# A nanobody against phosphoribosyl-AMP cyclohydrolase, one side chain at a time

The target, a bacterial phosphoribosyl-AMP cyclohydrolase: MSKLNYNDKGLIPAIIQDIDTGEVLMLGYMNKESLRLTLSTGDAWFFSRSRQELWHKGETSGNFIKVVEIRKDCEDNSLLVKARPMGPVCHTGNRNCFFQTLDGDD

The starting binder, a nanobody (VHH): QLQLVESGGGLVQAGGSLRLSCTASGSTVWMGWFRQGPGKEREFVASIFWRSGTTYYADSVKGRFTISRDNAKNTLYLQMNSLKSEDTAVYYCAAVTPETGLTGQDHWGKGTRVTVSS

A model of the two together, with the target as the first chain:
Amino acid sequence: MSKLNYNDKGLIPAIIQDIDTGEVLMLGYMNKESLRLTLSTGDAWFFSRSRQELWHKGETSGNFIKVVEIRKDCEDNSLLVKARPMGPVCHTGNRNCFFQTLDGDD
Amino acid sequence: QLQLVESGGGLVQAGGSLRLSCTASGSTVWMGWFRQGPGKEREFVASIFWRSGTTYYADSVKGRFTISRDNAKNTLYLQMNSLKSEDTAVYYCAAVTPETGLTGQDHWGKGTRVTVSS
């Protein structure tokens, strides 16, 4: 398997991109086991930092993320997962998790 | 709806080689080989992302098995070299389609038997 630079907690960030539209859908984290599950099933698996456990994205909602291709960045520090989502990706019901704008100084 | 038909299994002596084939009746985005030996649970062998050709292998077969595909024939291959008795199993082809609403490996072939004799 290709070389990857996991952070000090054994995690690597993964950007999920809609392969058909180019839309950035979410950012999640993977450890070695969630990446193994992703590669051996074709579904996106993450490591949940808040729950400290493996996370099969979509298991509760039915909104799985079907992986089509995985690229790594030039420094092996992050993944670009090109995928087809089965429905809205964000738990809020939004298609992506980047639906809010960062406000400036106030 | 998607049909997966495996072929190429048989009896082979340890150290020998076999090539398995799996023909899909339609488009896939991910395909893989699994196997089930006598009295064992089914285990992952190898997978390929169809468009990119990116492959992934179980540690037990790395360096001995090669997964590949032929886009024109909609066919997945598993080249198995340096076969060991531990490789004796029924080998199953699995696939995920572009339109699948369920978790991975929704589609399975009926399997092809590989027996490695000493």
């Amino acid at each position: 398997m290709s070389k990857l630079n996991y952070n000090d907690k054994g995690l690597i960030p993964a950007i999920i991109q809609d392969i058909d539209t180019g839309e950035v859908l979410m950012l999640g984290y993977m450890n070695k086991e969630s990446l193994r599950l992703t590669l051996s099933t074709g579904d996106a698996w993450f490591f949940s930092r808040s729950r400290q456990e493996l996370w099969h994205k979509g298991e509760t909602s039915g909104n799985f993320i079907k992986v089509v291709e995985i690229r790594k960045d030039c420094e092996d520090n992050s993944l670009l997962v090109k995928a087809r989502p089965m429905g809205p990706v964000c738990h809020t019901g939004n298609r992506n998790c980047f639906f809010q704008t960062l406000d400036g100084d106030d | 709806q998607l049909q997966l038909v495996e072929s190429g299994g048989g009896l082979v002596q340890a150290g020998g080689s076999l090539r398995l084939s799996c023909t899909a009746s339609g488009s896939t985005v991910w395909m893989g080989w699994f196997r089930q030996g006598p009295g064992k649970e089914r285990e992952f062998v190898a997978s390929i992302f169809w468009r990119s050709g990116t492959t992934y292998y179980a540690d037990s077969v790395k360096g001995r098995f090669t997964i590949s595909r032929d886009n024109a024939k909609n066919t997945l291959y598993l080249q198995m070299n340096s076969l060991k008795s531990e490789d004796t199993a029924v080998y199953y082809c699995a696939a995920v389609t572009p339109e699948t609403g369920l978790t991975g490996q929704d589609h399975w072939g009926k399997g092809t038997r590989v027996t490695v004799s000493s």

The site on the target included a helical patch (Arg36 and Thr38 to Thr41), a strand running from Lys66 to Ile70, and Arg84 on another strand. Loops supplied residues such as Gly42, Asp43, Phe64 and Met86. Numbering runs sequentially along each chain, without an antibody scheme.

All structures and effects on binding described here were predicted by a model, not measured in a laboratory. Each round made one change to the reference, the best nanobody up to that point.

## Round 1: p.Phe49Asp

The change p.Phe49Asp ranked far worse than the starting design. The binder's Phe49 had rested against target Leu39, Val67 and Val68, and with aspartate the model could not place the nanobody reliably. A short, charged side chain was probably a poor match for that hydrophobic patch.

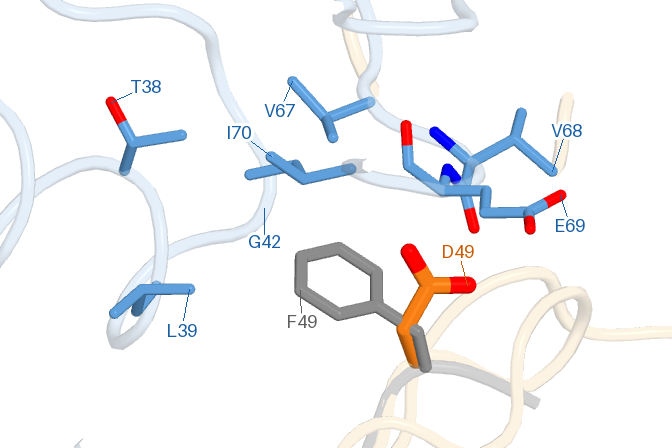
The p.Phe49Asp variant laid onto the earlier pose, with the old side chain gray, the new one orange, and target residues including Leu39, Val67 and Val68 blue. These views use one predicted model apiece and draw its polar contacts as dashes; only those that persist from model to model count as bonds in the text.

## Round 2: p.Gly101Ala

With p.Gly101Ala, the ranking was essentially unchanged, and the reference was kept. Glycine had grazed target Met86, while alanine grazed both Met86 and Lys66. There seemed to be room for a methyl group, but little for it to do.

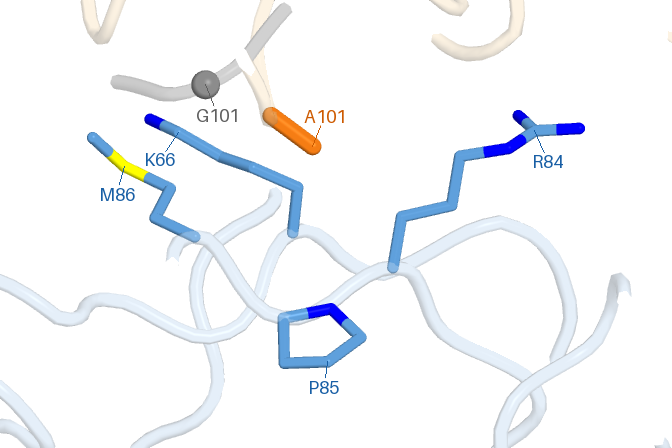
The p.Gly101Ala change near target Lys66 and Met86, with the old binder laid onto the new pose.

## Round 3: p.Trp30Ile

The p.Trp30Ile change was predicted to diminish binding sharply. Tryptophan had hydrogen-bonded to the backbone of target Leu39 and lain against Ser40, Thr41 and Gly42. Isoleucine offers neither a flat ring nor a side-chain donor, which may be why no dependable pose emerged.

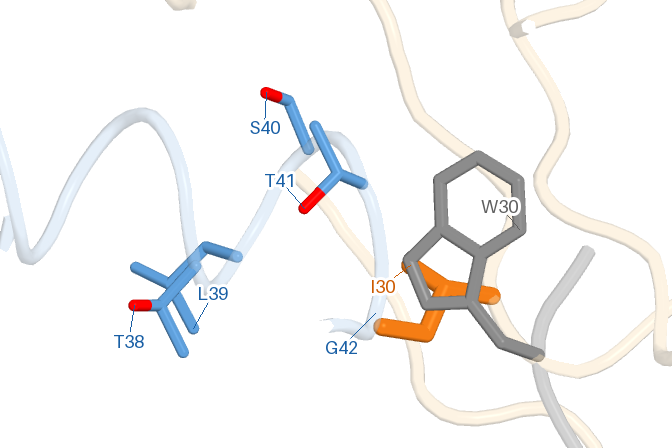
The p.Trp30Ile change beside target Thr38 to Gly42.

## Round 4: p.Leu102Trp

The variant carrying p.Leu102Trp was inferior by the score. Leucine had used its backbone to hydrogen-bond with target Lys66. The variant's placement was uncertain, perhaps because the bulky indole was hard to accommodate in this binder loop.

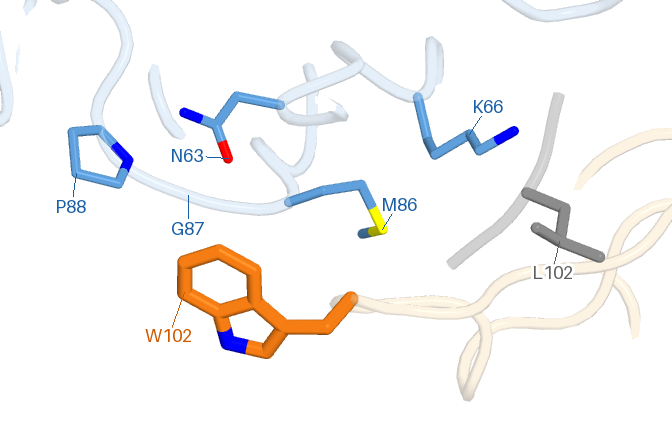
The p.Leu102Trp variant laid onto the earlier pose, near target Lys66 and Met86.

## Round 5: p.Ser47Arg

A much weaker binder was expected from p.Ser47Arg. Serine had formed a hydrogen bond to the backbone of target Leu39, the residue also engaged by the binder's Trp30. Arginine gave no convincing complex and was probably too long for such close quarters.

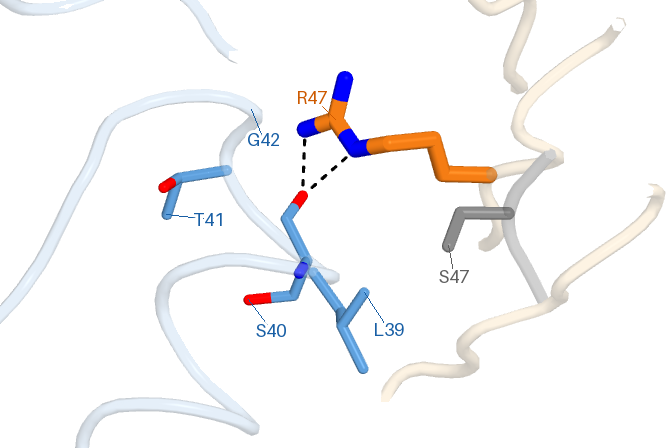
The p.Ser47Arg change beside target Leu39 to Gly42.

## Round 6: p.Val96Asn

The change p.Val96Asn ranked better and became part of the reference. Valine had leaned on target Lys66, whereas asparagine hydrogen-bonded to the backbone of target Thr41. A compact amide plausibly suited this spot because it could satisfy a polar backbone group, which valine's side chain cannot.

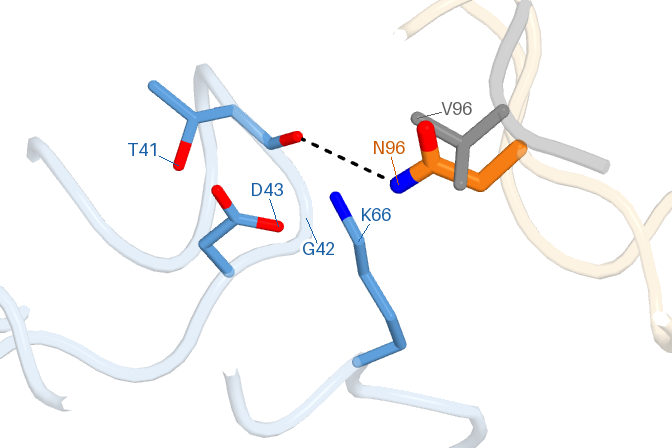
The p.Val96Asn change with target Thr41, Gly42, Asp43 and Lys66.

## Round 7: p.Tyr56Glu

Against the updated reference, p.Tyr56Glu was far inferior by the score. Tyrosine had covered target Met1, Arg36, Leu39 and Ser40, and the glutamate variant could not be positioned with confidence. Any attraction to Arg36 apparently failed to replace the broad surface of the ring.

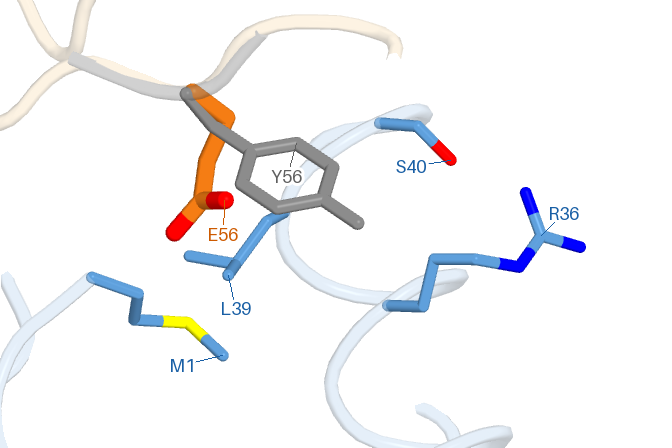
The p.Tyr56Glu variant laid onto the earlier pose, with target Met1, Arg36, Leu39 and Ser40.

## Round 8: p.Ser52Trp

Introducing p.Ser52Trp was predicted to diminish binding greatly. Serine had sat against target Glu69, and tryptophan kept that contact while adding a hydrogen bond to it. The contacts did not explain the decline.

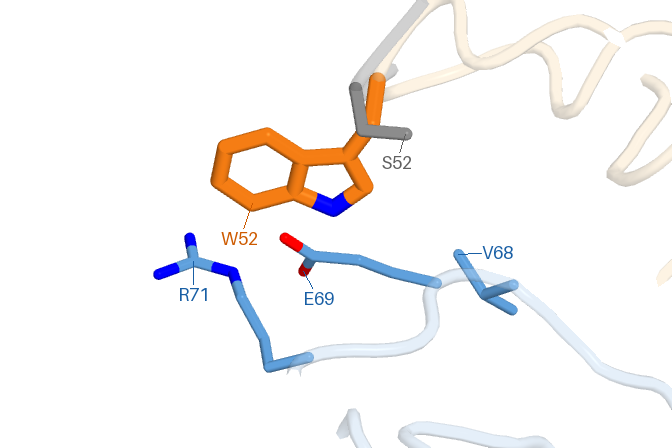
The p.Ser52Trp change near target Val68, Glu69 and Arg71.

## Round 9: p.Leu102Gly

The variant carrying p.Leu102Gly was expected to be a stronger binder, so Gly102 joined Asn96 in the reference. By this stage leucine only brushed target Met86, and glycine did the same, leaving no clear explanation in the contacts. Together with round 4, the result suggested that the loop preferred less bulk or more backbone freedom here.

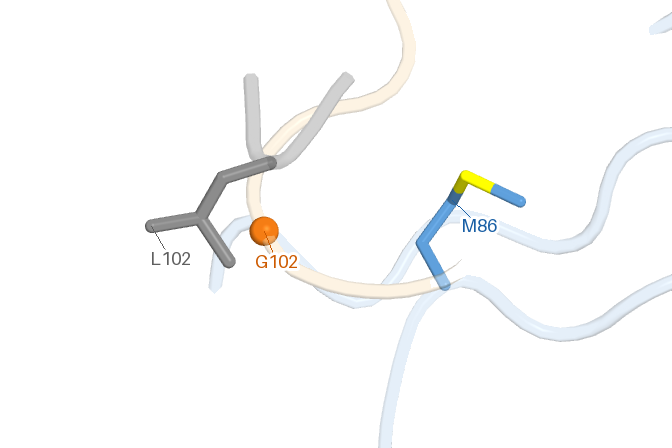
The p.Leu102Gly change beside target Met86.

## Round 10: p.Phe49Pro

With p.Phe49Pro, the design ranked far worse. Phenylalanine's fit against target Leu39, Val67 and Val68 gave way to an uncertain pose. Although largely nonpolar, proline has little reach and constrains the backbone, and either property could have mattered.

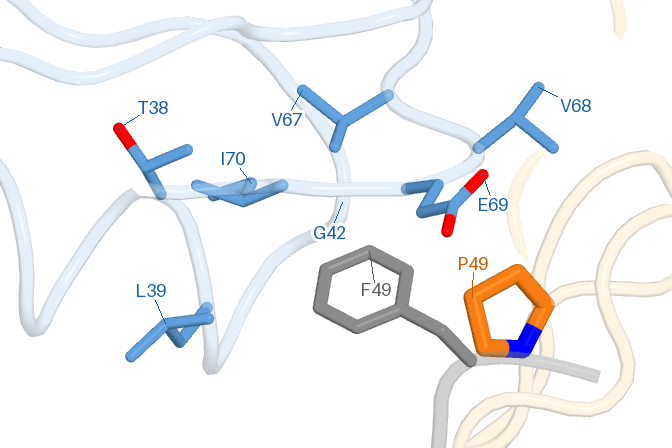
The p.Phe49Pro change with target Leu39 and Val67 to Ile70.

## Round 11: p.Phe49Trp

The p.Phe49Trp variant was expected to be a much weaker binder. Tryptophan preserved the aromatic character that had faced target Leu39, Val67 and Val68, yet yielded no trustworthy pose. The patch appeared to select for size and shape as well as hydrophobicity.

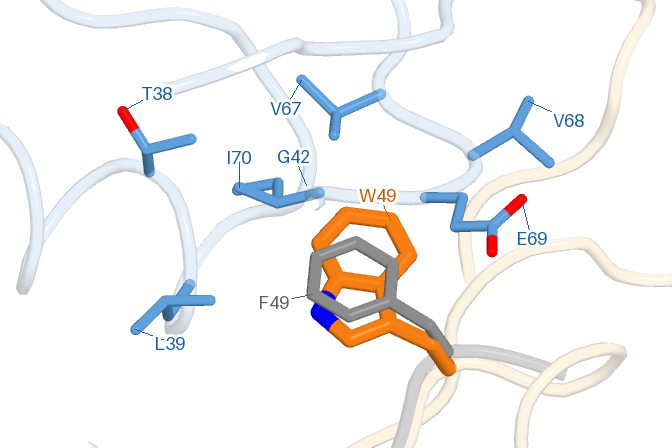
The p.Phe49Trp change near target Leu39, Val67 and Val68.

## Round 12: p.Gly104Leu

By the score, p.Gly104Leu was far inferior. Glycine had made only glancing contact with target Phe64, Lys66 and Met86, but leucine left the nanobody's position unresolved. The loop may have needed glycine's small size or its unusual range of backbone angles.

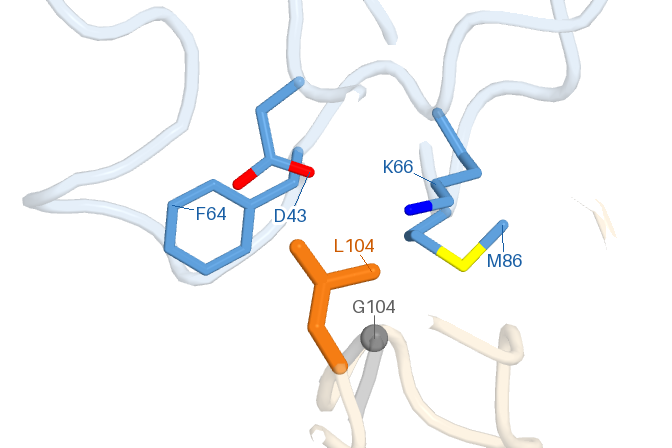
The p.Gly104Leu change among target Asp43, Phe64, Lys66 and Met86.

## Round 13: p.Asn96Gln

The change p.Asn96Gln ranked far worse. In the current reference, asparagine hydrogen-bonded to the backbone of target Thr41 and rested on Lys66. Glutamine kept the Thr41 bond and added one to target Asp43, but no longer packed against Lys66.

Elsewhere, the backbone of binder Thr97 gained a hydrogen bond to target Lys66, and binder Pro98 settled against target Arg84. Binder Asp106, however, lost its salt bridge with Lys66. The extra methylene may have rearranged the loop at a cost greater than the new contacts repaid.

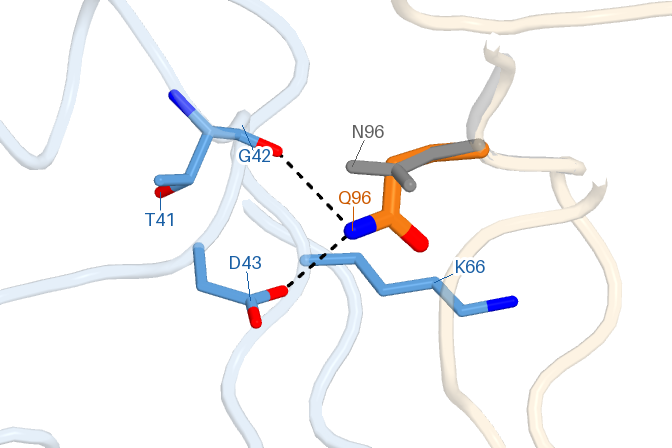
The p.Asn96Gln change with target Thr41, Gly42, Asp43 and Lys66.

## Round 14: p.Gly101Leu

Predicted binding diminished steeply with p.Gly101Leu. Glycine had skimmed target Pro85 and Met86, while leucine skimmed only Met86. The binder's Arg51 also ended up near target Arg84, bringing positive charges together. Since alanine had been tolerated earlier, the larger leucine may have forced an unfavorable shift.

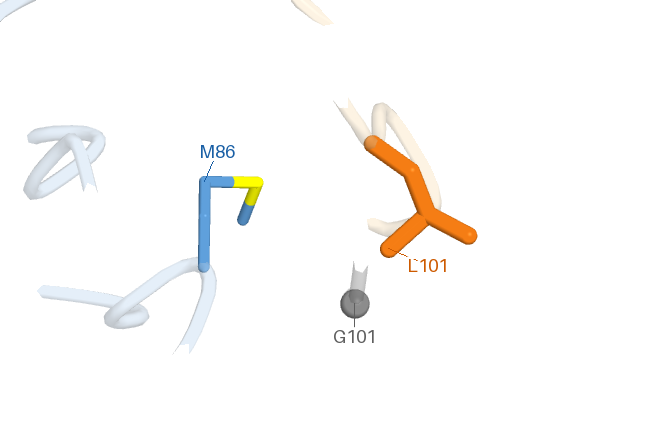
The p.Gly101Leu change near target Met86, with the old binder laid onto the new pose.

## Round 15: p.Phe49Ile

The p.Phe49Ile variant was markedly inferior by the score. Isoleucine is hydrophobic, like phenylalanine's target partners Leu39, Val67 and Val68, but the model found no reliable arrangement. A shorter, branched chain probably could not fill the space as the flat ring had.

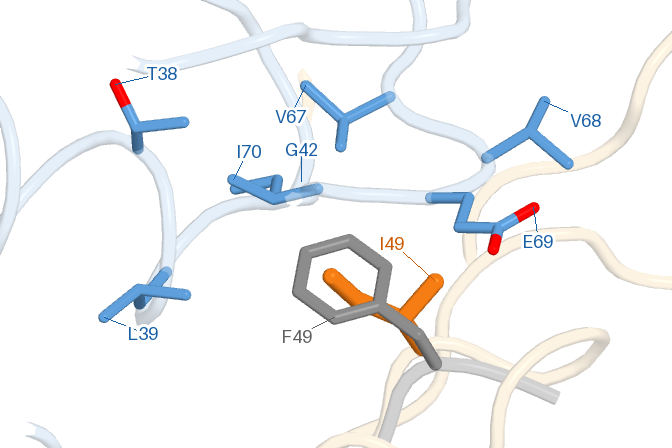
The p.Phe49Ile change beside target Leu39, Val67, Val68 and Ile70.

## Round 16: p.Phe49Arg

With p.Phe49Arg, the nanobody was expected to be a far weaker binder. It adopted a different pose, in which residue 49 left target Leu39, Val67 and Val68. Arginine instead formed salt bridges with target Asp18 and Asp20, hydrogen-bonded to the Pro85 backbone, and pressed against the like-charged Arg84. These polar contacts apparently did not compensate for leaving the hydrophobic patch.

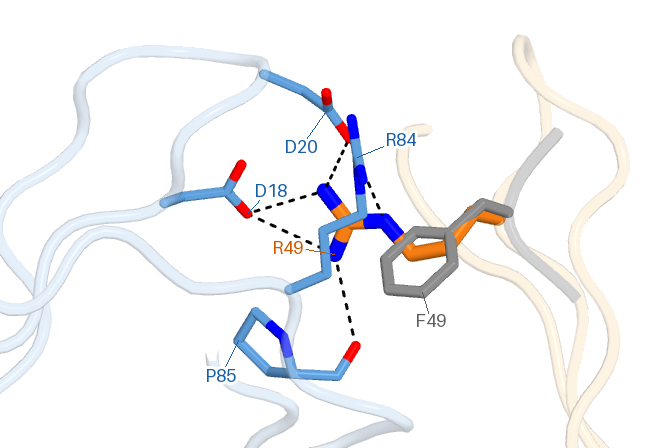
The p.Phe49Arg change with target Asp18, Asp20, Arg84 and Pro85, the old binder laid onto the new pose.

## Round 17: p.Gly104Glu

The change p.Gly104Glu ranked much worse. Glutamate retained glycine's faint contacts with target Phe64 and Lys66, lost the one with Met86, and formed no salt bridge to the lysine. Charged and hydrophobic replacements had both fared poorly, pointing again to a need for glycine's size or flexibility.

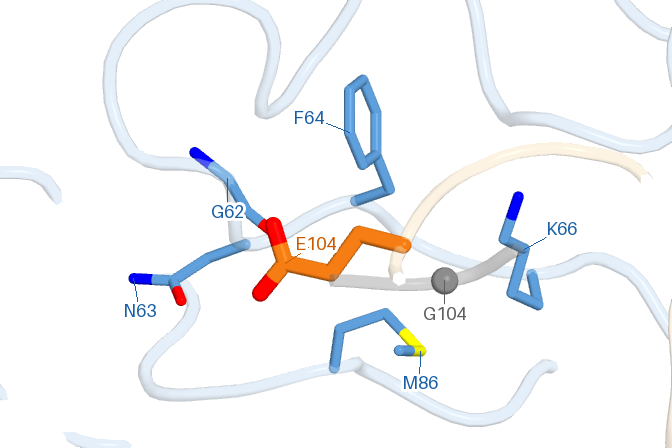
The p.Gly104Glu change near target Phe64, Lys66 and Met86.

## Round 18: p.Pro98Leu

Introducing p.Pro98Leu was predicted to boost binding, and the variant became the reference. Proline had scarcely reached target Arg84. Leucine nestled against target Val68 and Arg84, and its backbone hydrogen-bonded to Arg84. Greater reach and a less constrained backbone could both have helped.

Target Val68 also gained contact with binder Arg51 while losing it with binder Phe49. In addition, binder Asp106 no longer lay close to target Asp43, possibly easing repulsion.

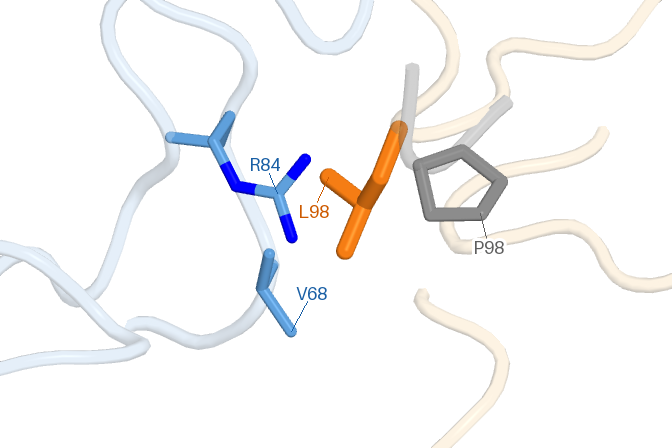
The p.Pro98Leu change beside target Val68 and Arg84.

## The final design

The best design overall carried p.Val96Asn/p.Pro98Leu/p.Leu102Gly. It ranked far better than the start, and its interface was predicted with confidence.

Its sequence: QLQLVESGGGLVQAGGSLRLSCTASGSTVWMGWFRQGPGKEREFVASIFWRSGTTYYADSVKGRFTISRDNAKNTLYLQMNSLKSEDTAVYYCAANTLETGGTGQDHWGKGTRVTVSS

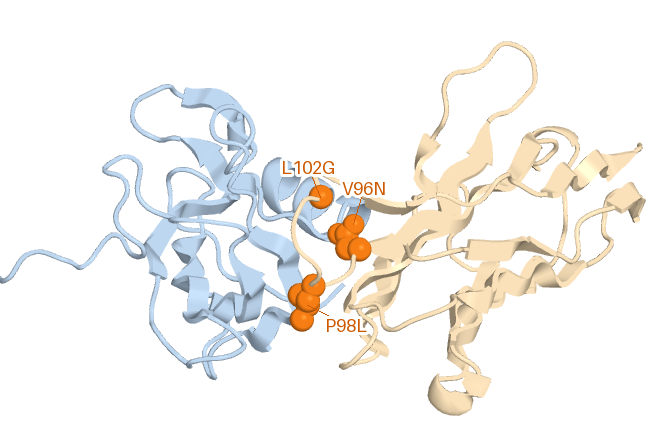
The whole final complex, with the target pale blue, the binder pale orange, and side chains that differ from the start as orange spheres.

## What this target wants from a binder

The predictions favored an aromatic core of binder Trp30, Phe49 and Tyr56 around target Leu39, with the small Ser47 joining Trp30 in bonding to its backbone. At position 49, phenylalanine far outranked every alternative tried, whether charged, aliphatic or aromatic.

In the binder's long loop, they favored a short amide at 96 for the target's Thr41 backbone, leucine at 98 against target Val68 and Arg84, and glycine at 102 and 104. In the final model, the backbone of binder Gly104 hydrogen-bonded to target Asp43 and Lys66. Binder Gln105 bonded to the target's Ser40 backbone and binder Asp106 paired with Lys66, although neither of these binder positions was varied.

The predictions disfavored bulky replacements at binder positions 47, 52, 101, 102 and 104, a longer amide at 96, and swapping out any of the core rings. Several of these variants gained hydrogen bonds or salt bridges and still ranked far worse, so the modelled site appeared to reward side chains of the right size and shape above extra polar contacts.